# A nanobody against a Chitinophaga MSP domain-containing protein

A tryptophan near the end of the target chain offered the nanobody a broad aromatic surface, with a pair of prolines and several acidic side chains nearby. The target was an MSP domain-containing protein from Chitinophaga, possibly a single domain of it. All structures and outcomes here were computed, with binding judged from predicted interfaces and never measured.

Target sequence: MVNSDLILKFENTTEAPLMIVIDPPCTDYTVEPGQNLKLKIVGYRDISEDVSNIVDVRYSNQNVINIDINYSFRLIVVINNEEEIIWGF

Starting nanobody: QVQLVESGGGSVQAGGSLRLSCAASGTTSSIHIVGWFRQAPGKEREGVAALDLEKGRQYYADSVKGRFTVSLDNAKNTVYLQMNSLKPEDTALYYCAAILYGSRGRSFLELFPYWGQGTQVTVSA

Structure prediction before any mutation:
Amino acid sequence: MVNSDLILKFENTTEAPLMIVIDPPCTDYTVEPGQNLKLKIVGYRDISEDVSNIVDVRYSNQNVINIDINYSFRLIVVINNEEEIIWGF
Amino acid sequence: QVQLVESGGGSVQAGGSLRLSCAASGTTSSIHIVGWFRQAPGKEREGVAALDLEKGRQYYADSVKGRFTVSLDNAKNTVYLQMNSLKPEDTALYYCAAILYGSRGRSFLELFPYWGQGTQVTVSA
């Protein structure tokens, strides 16, 4: 395998701000209309676990998406072409 | 207004064990995650382990998996780091740190606004 990371893209195609909350560490990000957020889960493909046991995406009222990562990964958020490590061992 | 105090550091021979304590005081109900970090001389501070206090989820650096364990004593507002099978490369100043609910930061270390003073761990061959 050339790259073991998983990248998830979340795009706001609505006309209102979208809040994305990522746990760990329960940090929120505002994604403006027409923008996107990418979540890079470093080394995801190095484990043999059902993705539904690792990544839990929940939509709630008030234009909020909650993303829970239920395993010890380094997590990187990319917004406005800037990467930031938000969780990392 | 959270205060963290580490204790339990010391000197031990390789293969030995130590248990570090991180006692929390102040508005402790606002603490979401307690993390353990370490810094060896001339190296960057690195994450070692963390515990989500609500969900009980444990996180470990690859270098310590299977040797270190985090746990919580709710009654004492104290998080422990049990360190077994210690190696000389575990020698470092160990810190505990806390993420509060609603914390934001541009980097992993910036997410932790509250830090203890550190406790030294020295592992001799």

Numbering runs sequentially along each chain, without an antibody scheme. Each mutant carried two swaps in the nanobody and was compared with the baseline, the best design up to that point.

## The acidic edge and the proline loop

The first mutant combined Asp52→Arg in CDR2 with Gly105→His in CDR3. Asp52 had sat near the target's like-charged Asp23, while Gly105 grazed its Glu84. The pair was predicted to be neutral and was dropped. Arg52 formed a salt bridge with Asp23 and His105 met the target's Thr27, but the binder's Lys55 lost its own bridge to Asp23, perhaps cancelling the gain.

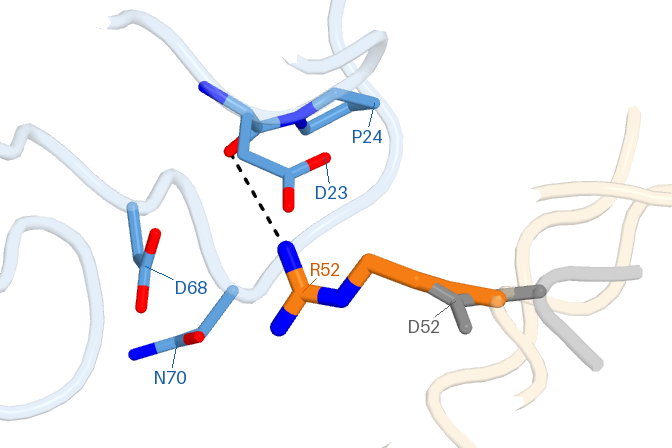
Asp52→Arg near Asp23, Pro24, Asp68 and Asn70, with the old side chain gray, the new one orange and target residues blue. Dashes in these pictures mark polar contacts in a single prediction; some don't hold up in repeat predictions, and the text doesn't count them.

Leu111→Phe and Pro113→Gly both lay in CDR3, where Leu111 had rested on the target's Pro25 and Ile86 and Pro113 had no steady partner. This mutant was predicted to bind better and became the baseline. Phe111 also reached Thr27, and the binder's Phe108 and Phe112 gained contact with Ile86 and Trp87, respectively. The larger ring may have filled the patch better, or glycine, though not a steady contact itself, may have let the loop settle.

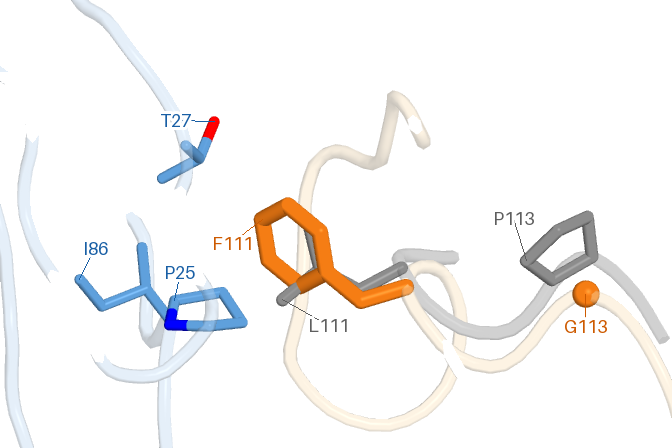
Leu111→Phe and Pro113→Gly, with the target's Pro25, Thr27 and Ile86.

## Around the target's Trp87

Phe108→Ala and Phe112→Tyr altered two CDR3 rings. Phe108 had covered the target from Ile86 to Phe89 and made a backbone hydrogen bond with Ile85, while Phe112 touched Trp87. The mutant ranked worse. Ala108 kept the backbone bond but packed only against Trp87, and Tyr112 hardly reached that residue, suggesting a loss of nonpolar coverage.

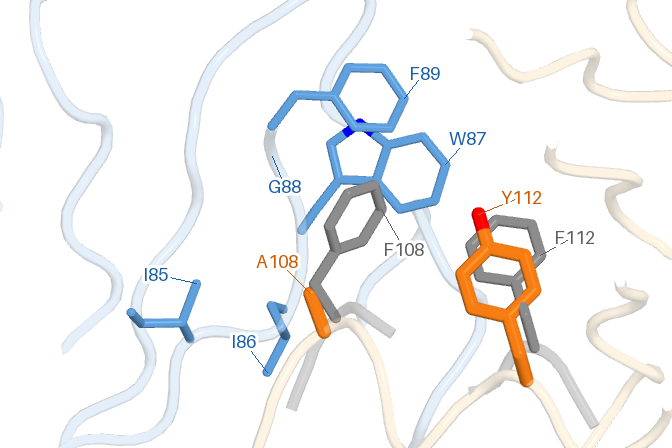
Phe108→Ala and Phe112→Tyr beside target residues Ile85 to Phe89.

In CDR2, Arg57→His replaced a hydrogen-bond partner of the target's Asn70, and Tyr59→Arg replaced a ring lying against its Pro24, Trp87 and Phe89. The result was a poorer predicted binder with no reliable placement on the target. A charge may have suited that nonpolar patch badly, though there were no dependable contacts to check.

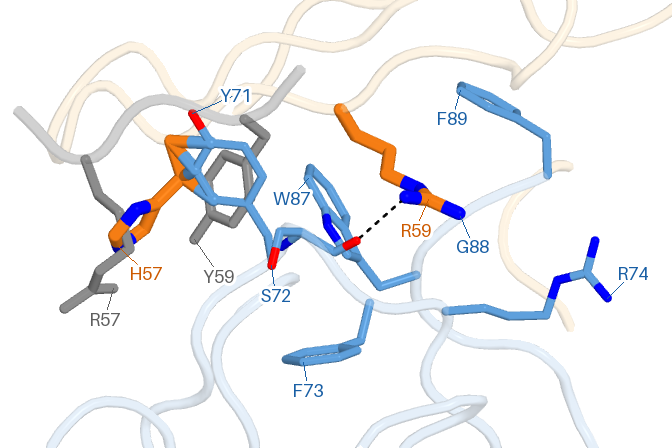
Arg57→His and Tyr59→Arg, with the target's Tyr71 to Arg74 and Trp87 to Phe89.

Ala50→Phe and Tyr59→Ile changed two CDR2 residues that both touched the target's Trp87 and Phe89. Predicted binding was far weaker, and the docking was again uncertain. Crowding at position 50 and loss of the flat ring at 59 were both plausible causes.

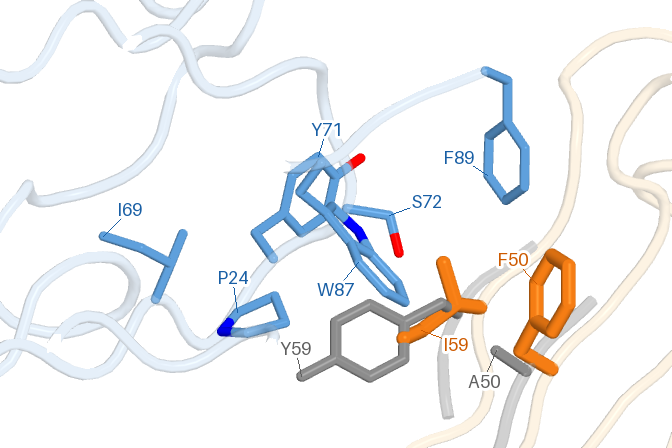
Ala50→Phe and Tyr59→Ile near the target's Pro24, Tyr71, Trp87 and Phe89.

Ile99→Tyr enlarged a CDR3 residue that only brushed the target's Pro25 and Trp87, while Phe111→Leu removed the ring on its Pro25, Thr27 and Ile86. This mutant was predicted to bind worse. Tyr99 hydrogen-bonded to the Pro25 backbone, but Leu111 made only glancing contact and the binder's Phe108 lost its backbone bond to Ile85. CDR3 seemed to sit less snugly.

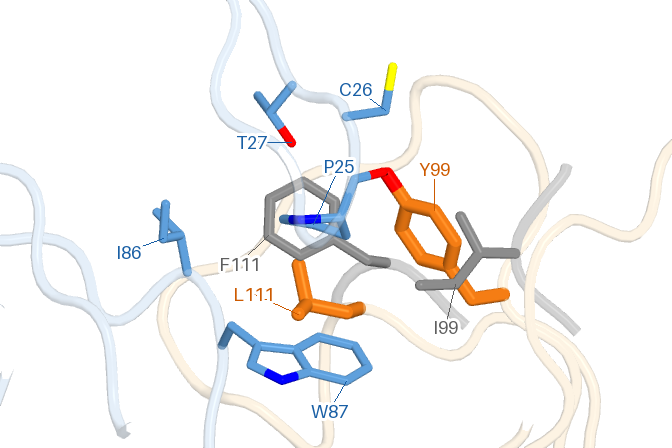
Ile99→Tyr and Phe111→Leu, with the target's Pro25 to Thr27, Ile86 and Trp87.

Ile33→Val in CDR1 came with Phe108→His, and both original residues had packed against the target's Trp87. The mutant ranked far worse, and no trustworthy pose emerged. A shorter side chain and a more polar ring may together have left the tryptophan poorly covered.

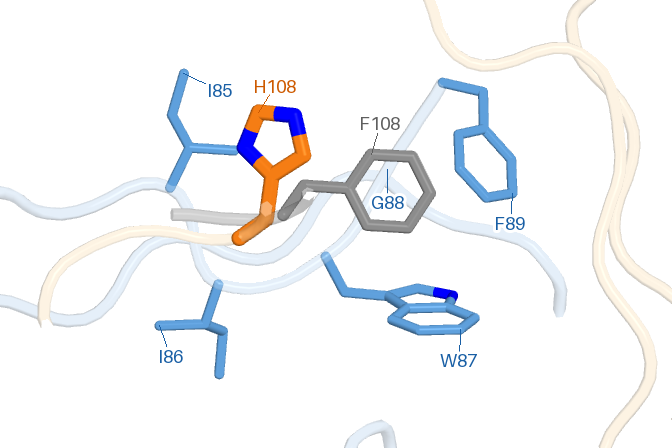
Phe108→His beside target residues Ile85 to Phe89.

Ser107→Arg changed a residue that skimmed the target's Ile85, and Phe108→Ile changed its neighbour on the stretch from Ile85 to Phe89. The ranking hardly moved, so the baseline stayed. Ile108 kept Trp87 and Phe89 but lost the backbone bond, while the binder's Arg107 and Arg106 both formed salt bridges with Glu84. Charge pairing may have offset the reduced packing.

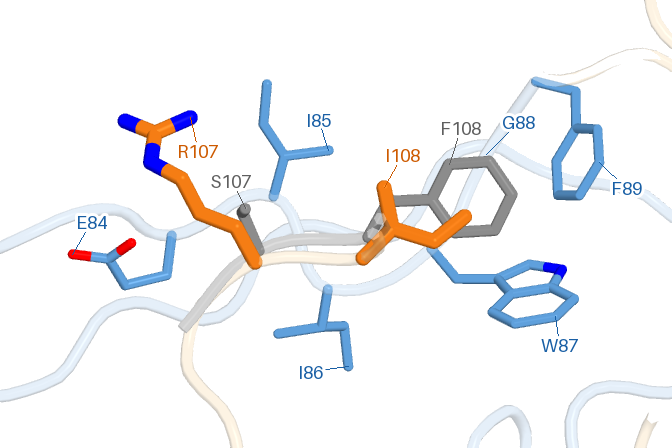
Ser107→Arg and Phe108→Ile along target residues Glu84 to Phe89.

Tyr59→Leu and Phe108→His replaced two rings that shared the target's Trp87 and Phe89. The combination was predicted to be deleterious. Leu59 lost Pro24, His108 kept its backbone bond but packed only on Ile85, and the binder's Arg57 let go of Asn70. Both sides of the interface appeared to loosen.

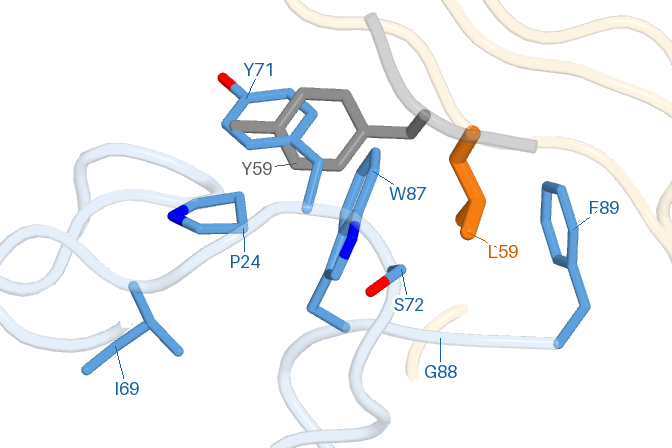
Tyr59→Leu among target residues including Pro24, Trp87, Gly88 and Phe89.

## CDR2 against the target's Asp23 and Asn70

Asp52→Lys reversed the charge facing the target's Asp23, and Arg57→Asn shortened the side chain bonded to its Asn70. The mutant was predicted to bind more tightly, and both swaps were carried forward. Lys52 took over the Asp23 salt bridge from Lys55, and Asn57 preserved the hydrogen bond. The binder's Tyr59 gained packing on Tyr71 and a hydrogen bond to the Ile69 backbone. Since Arg52 had also formed a bridge without improving the ranking, the closer fit of CDR2 may have mattered as much as charge.

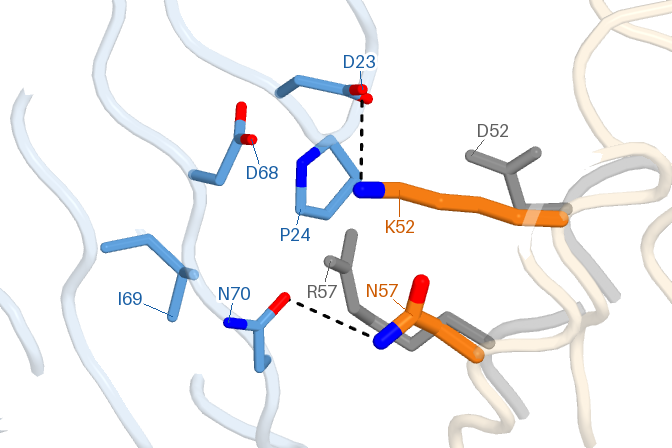
Asp52→Lys and Arg57→Asn, with the target's Asp23, Pro24 and Asp68 to Asn70.

## The aromatic centre and its rim

Ile33→Tyr and Phe108→Arg again changed two nonpolar partners of the target's Trp87. This was a far poorer predicted binder. Tyr33 added a hydrogen bond to Asp23 and packing on both prolines, but Arg108 traded the backbone bond with Ile85 for a bond to Gly88 and lost Ile86 and Phe89. The new contacts apparently could not make up for a disturbed centre.

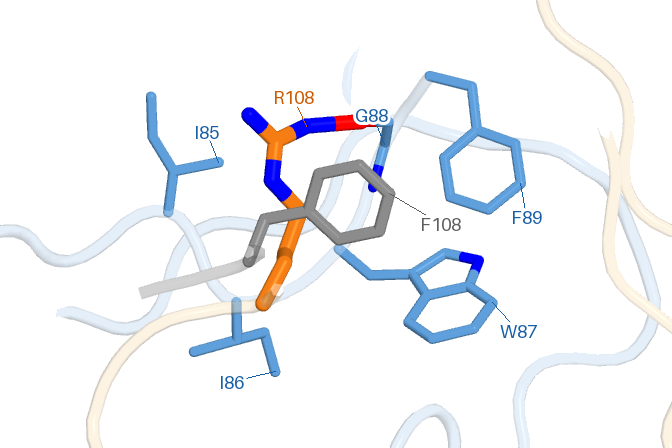
Phe108→Arg beside target residues Ile85 to Phe89.

Tyr59→Phe removed the hydroxyl from the residue bonded to the target's Ile69, and Phe108→Tyr added one to the ring over Ile86 to Phe89. The mutant ranked worse. Phe59 lost that hydrogen bond, Tyr108 lost Gly88, and neither touched Phe89. A hydroxyl seemed useful at 59, unwelcome at 108, or both.

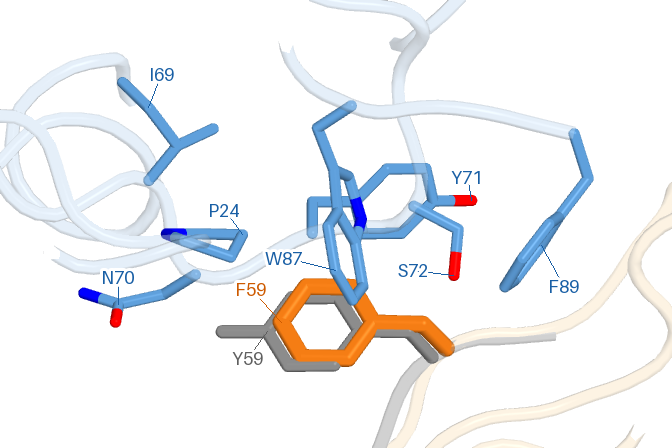
Tyr59→Phe near the target's Pro24, Ile69, Tyr71, Trp87 and Phe89.

His32→Tyr changed a CDR1 residue hydrogen-bonded to the target's Asp23, and Phe111→Tyr changed the ring on its Pro25, Thr27 and Ile86. The pair was predicted to bind more weakly. Both tyrosines kept those contacts, so the local packing offered no explanation. Farther away, the binder's Lys55 lost its salt bridge with Asp68, and Tyr59 its bond to Ile69.

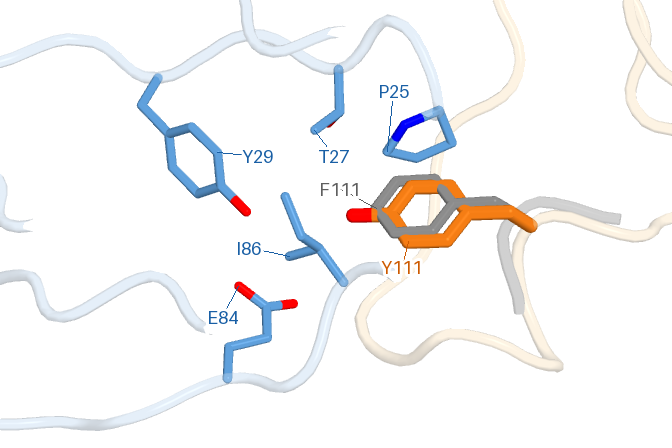
Phe111→Tyr, with the target's Pro25, Thr27, Tyr29, Glu84 and Ile86.

## CDR3 and CDR2 along the target's C-terminal stretch

Leu100→Pro altered a CDR3 residue without a steady partner, and Ser107→Arg one that lightly touched the target's Glu84 and Ile85. Together they were predicted to be beneficial and became the baseline. Arg107 formed a salt bridge with Glu84, this time with Phe108 retained. The bridge was a likely contributor, although Pro100, still without a steady contact, may have stiffened the loop.

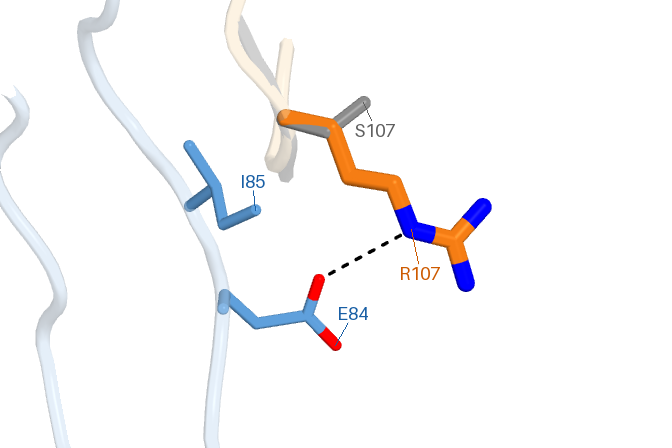
Ser107→Arg beside the target's Glu84 and Ile85.

His32→Phe and Phe111→Gln replaced, respectively, a hydrogen-bond partner of the target's Asp23 and the ring over its Pro25, Thr27 and Ile86. The mutant was predicted to bind much worse and could not be placed with confidence. Each swap plausibly mismatched its surroundings, with a nonpolar ring facing an acid and an amide facing a largely nonpolar patch.

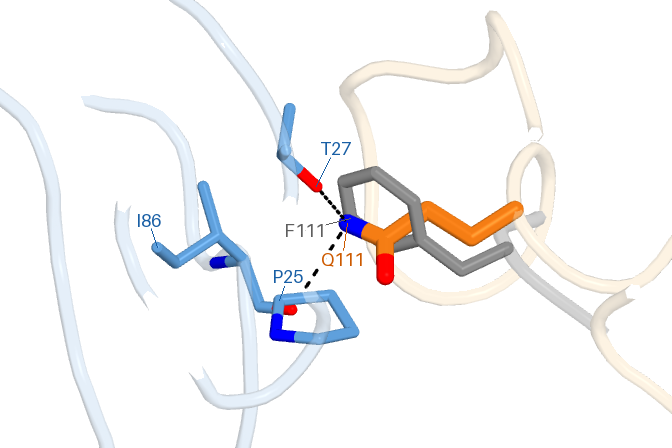
Phe111→Gln near the target's Pro25, Thr27 and Ile86.

Tyr59→Leu and Phe108→Asn removed two rings from the target's Trp87, the first also touching Pro24, Ile69, Tyr71 and Phe89, the second Ile85, Ile86 and Gly88. The ranking fell sharply. Leu59 held only Trp87 to Phe89, and Asn108 bonded to the Gly88 backbone instead of Ile85. The smaller side chains apparently could not span the same surface.

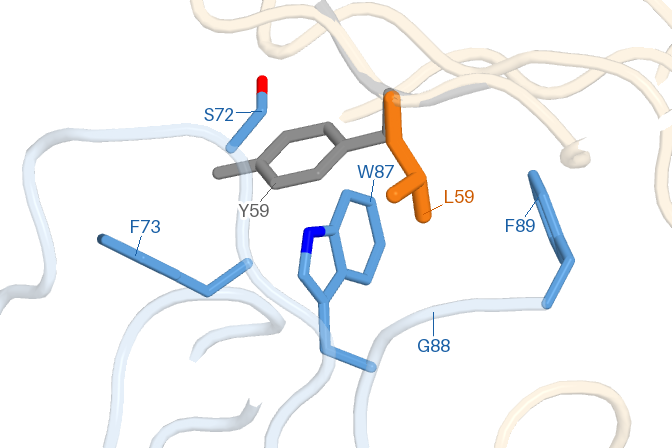
Tyr59→Leu, with the old binder laid onto the new pose, near the target's Ser72, Phe73 and Trp87 to Phe89.

Arg107→Asn changed the salt-bridge partner of the target's Glu84, and Phe108→Leu the residue running along Ile85 to Gly88. The result was a much poorer predicted binder. Asn107 merely grazed Ile85, and Leu108 packed on Trp87 and Phe89 without the backbone bond. Ile108 had behaved similarly yet been tolerated beside Arg107, which suggested that the bridge had been compensating.

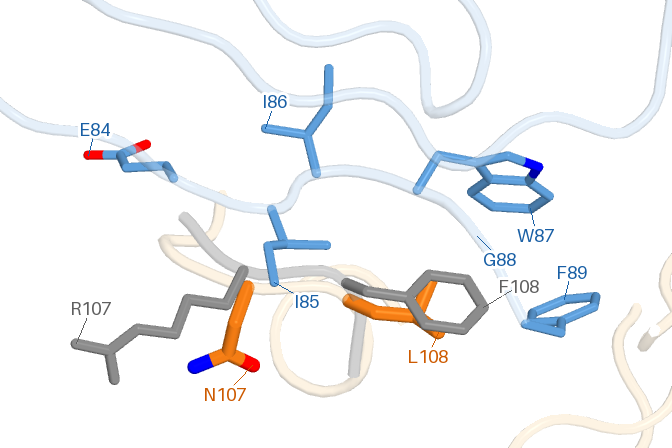
Arg107→Asn and Phe108→Leu along target residues Glu84 to Phe89.

Tyr59→Gly removed the side chain linking the target's Pro24, Ile69, Tyr71, Trp87 and Phe89, while Phe112→Tyr added a hydroxyl to another partner of Trp87. This mutant ranked far worse and gave no dependable complex. Glycine probably left a gap, though the other mutant containing Tyr112 had also ranked worse.

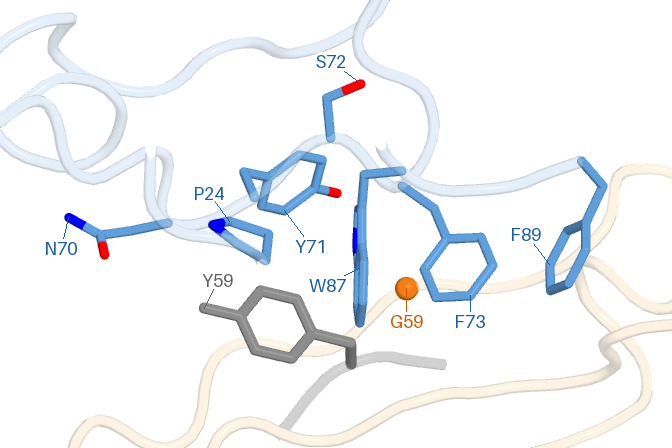
Tyr59→Gly among target residues including Pro24, Tyr71, Trp87 and Phe89.

## What the target asked of a binder

The best design carried Asp52→Lys, Arg57→Asn, Leu100→Pro, Ser107→Arg, Leu111→Phe and Pro113→Gly. It was predicted to bind far better than the starting nanobody, with a moderately confident interface.

Final nanobody: QVQLVESGGGSVQAGGSLRLSCAASGTTSSIHIVGWFRQAPGKEREGVAALKLEKGNQYYADSVKGRFTVSLDNAKNTVYLQMNSLKPEDTALYYCAAIPYGSRGRRFLEFFGYWGQGTQVTVSA

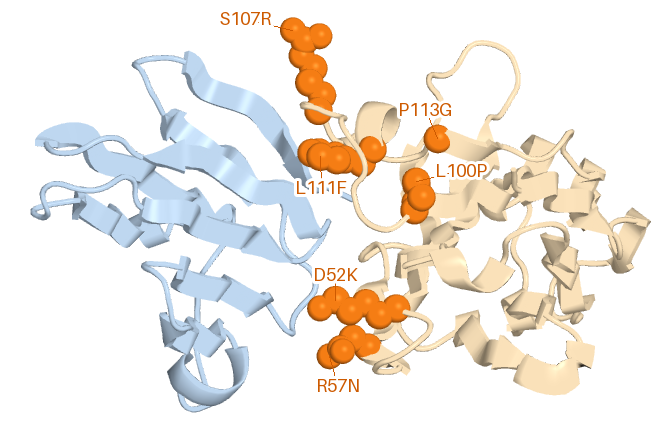
The final complex, with the target pale blue, the binder pale orange and side chains that differ from the start as orange spheres.

Because swaps came in pairs, no single residue's contribution was isolated. Overall, the predictions favored a nonpolar enclosure for the target's Trp87, built from the binder's Ile33, Ala50, Tyr59, Phe108 and Phe112. They favored tyrosine at 59, with a hydroxyl available to the target's Ile69 backbone, and phenylalanine at 108, with its backbone paired to Ile85. Phenylalanine also suited position 111, over the target's Pro25, Thr27 and Ile86.

At the rim, they favored complementary polar partners: Lys52 and His32 for the target's Asp23, Lys55 for Asp68, Asn57 for Asn70 and Arg107 for Glu84. The changes to avoid, by these predictions, were replacing Tyr59, shrinking the CDR3 phenylalanines or making them polar, and possibly adding bulk at 33 or 50. New polar contacts at the edge seldom made up for lost packing around the tryptophan.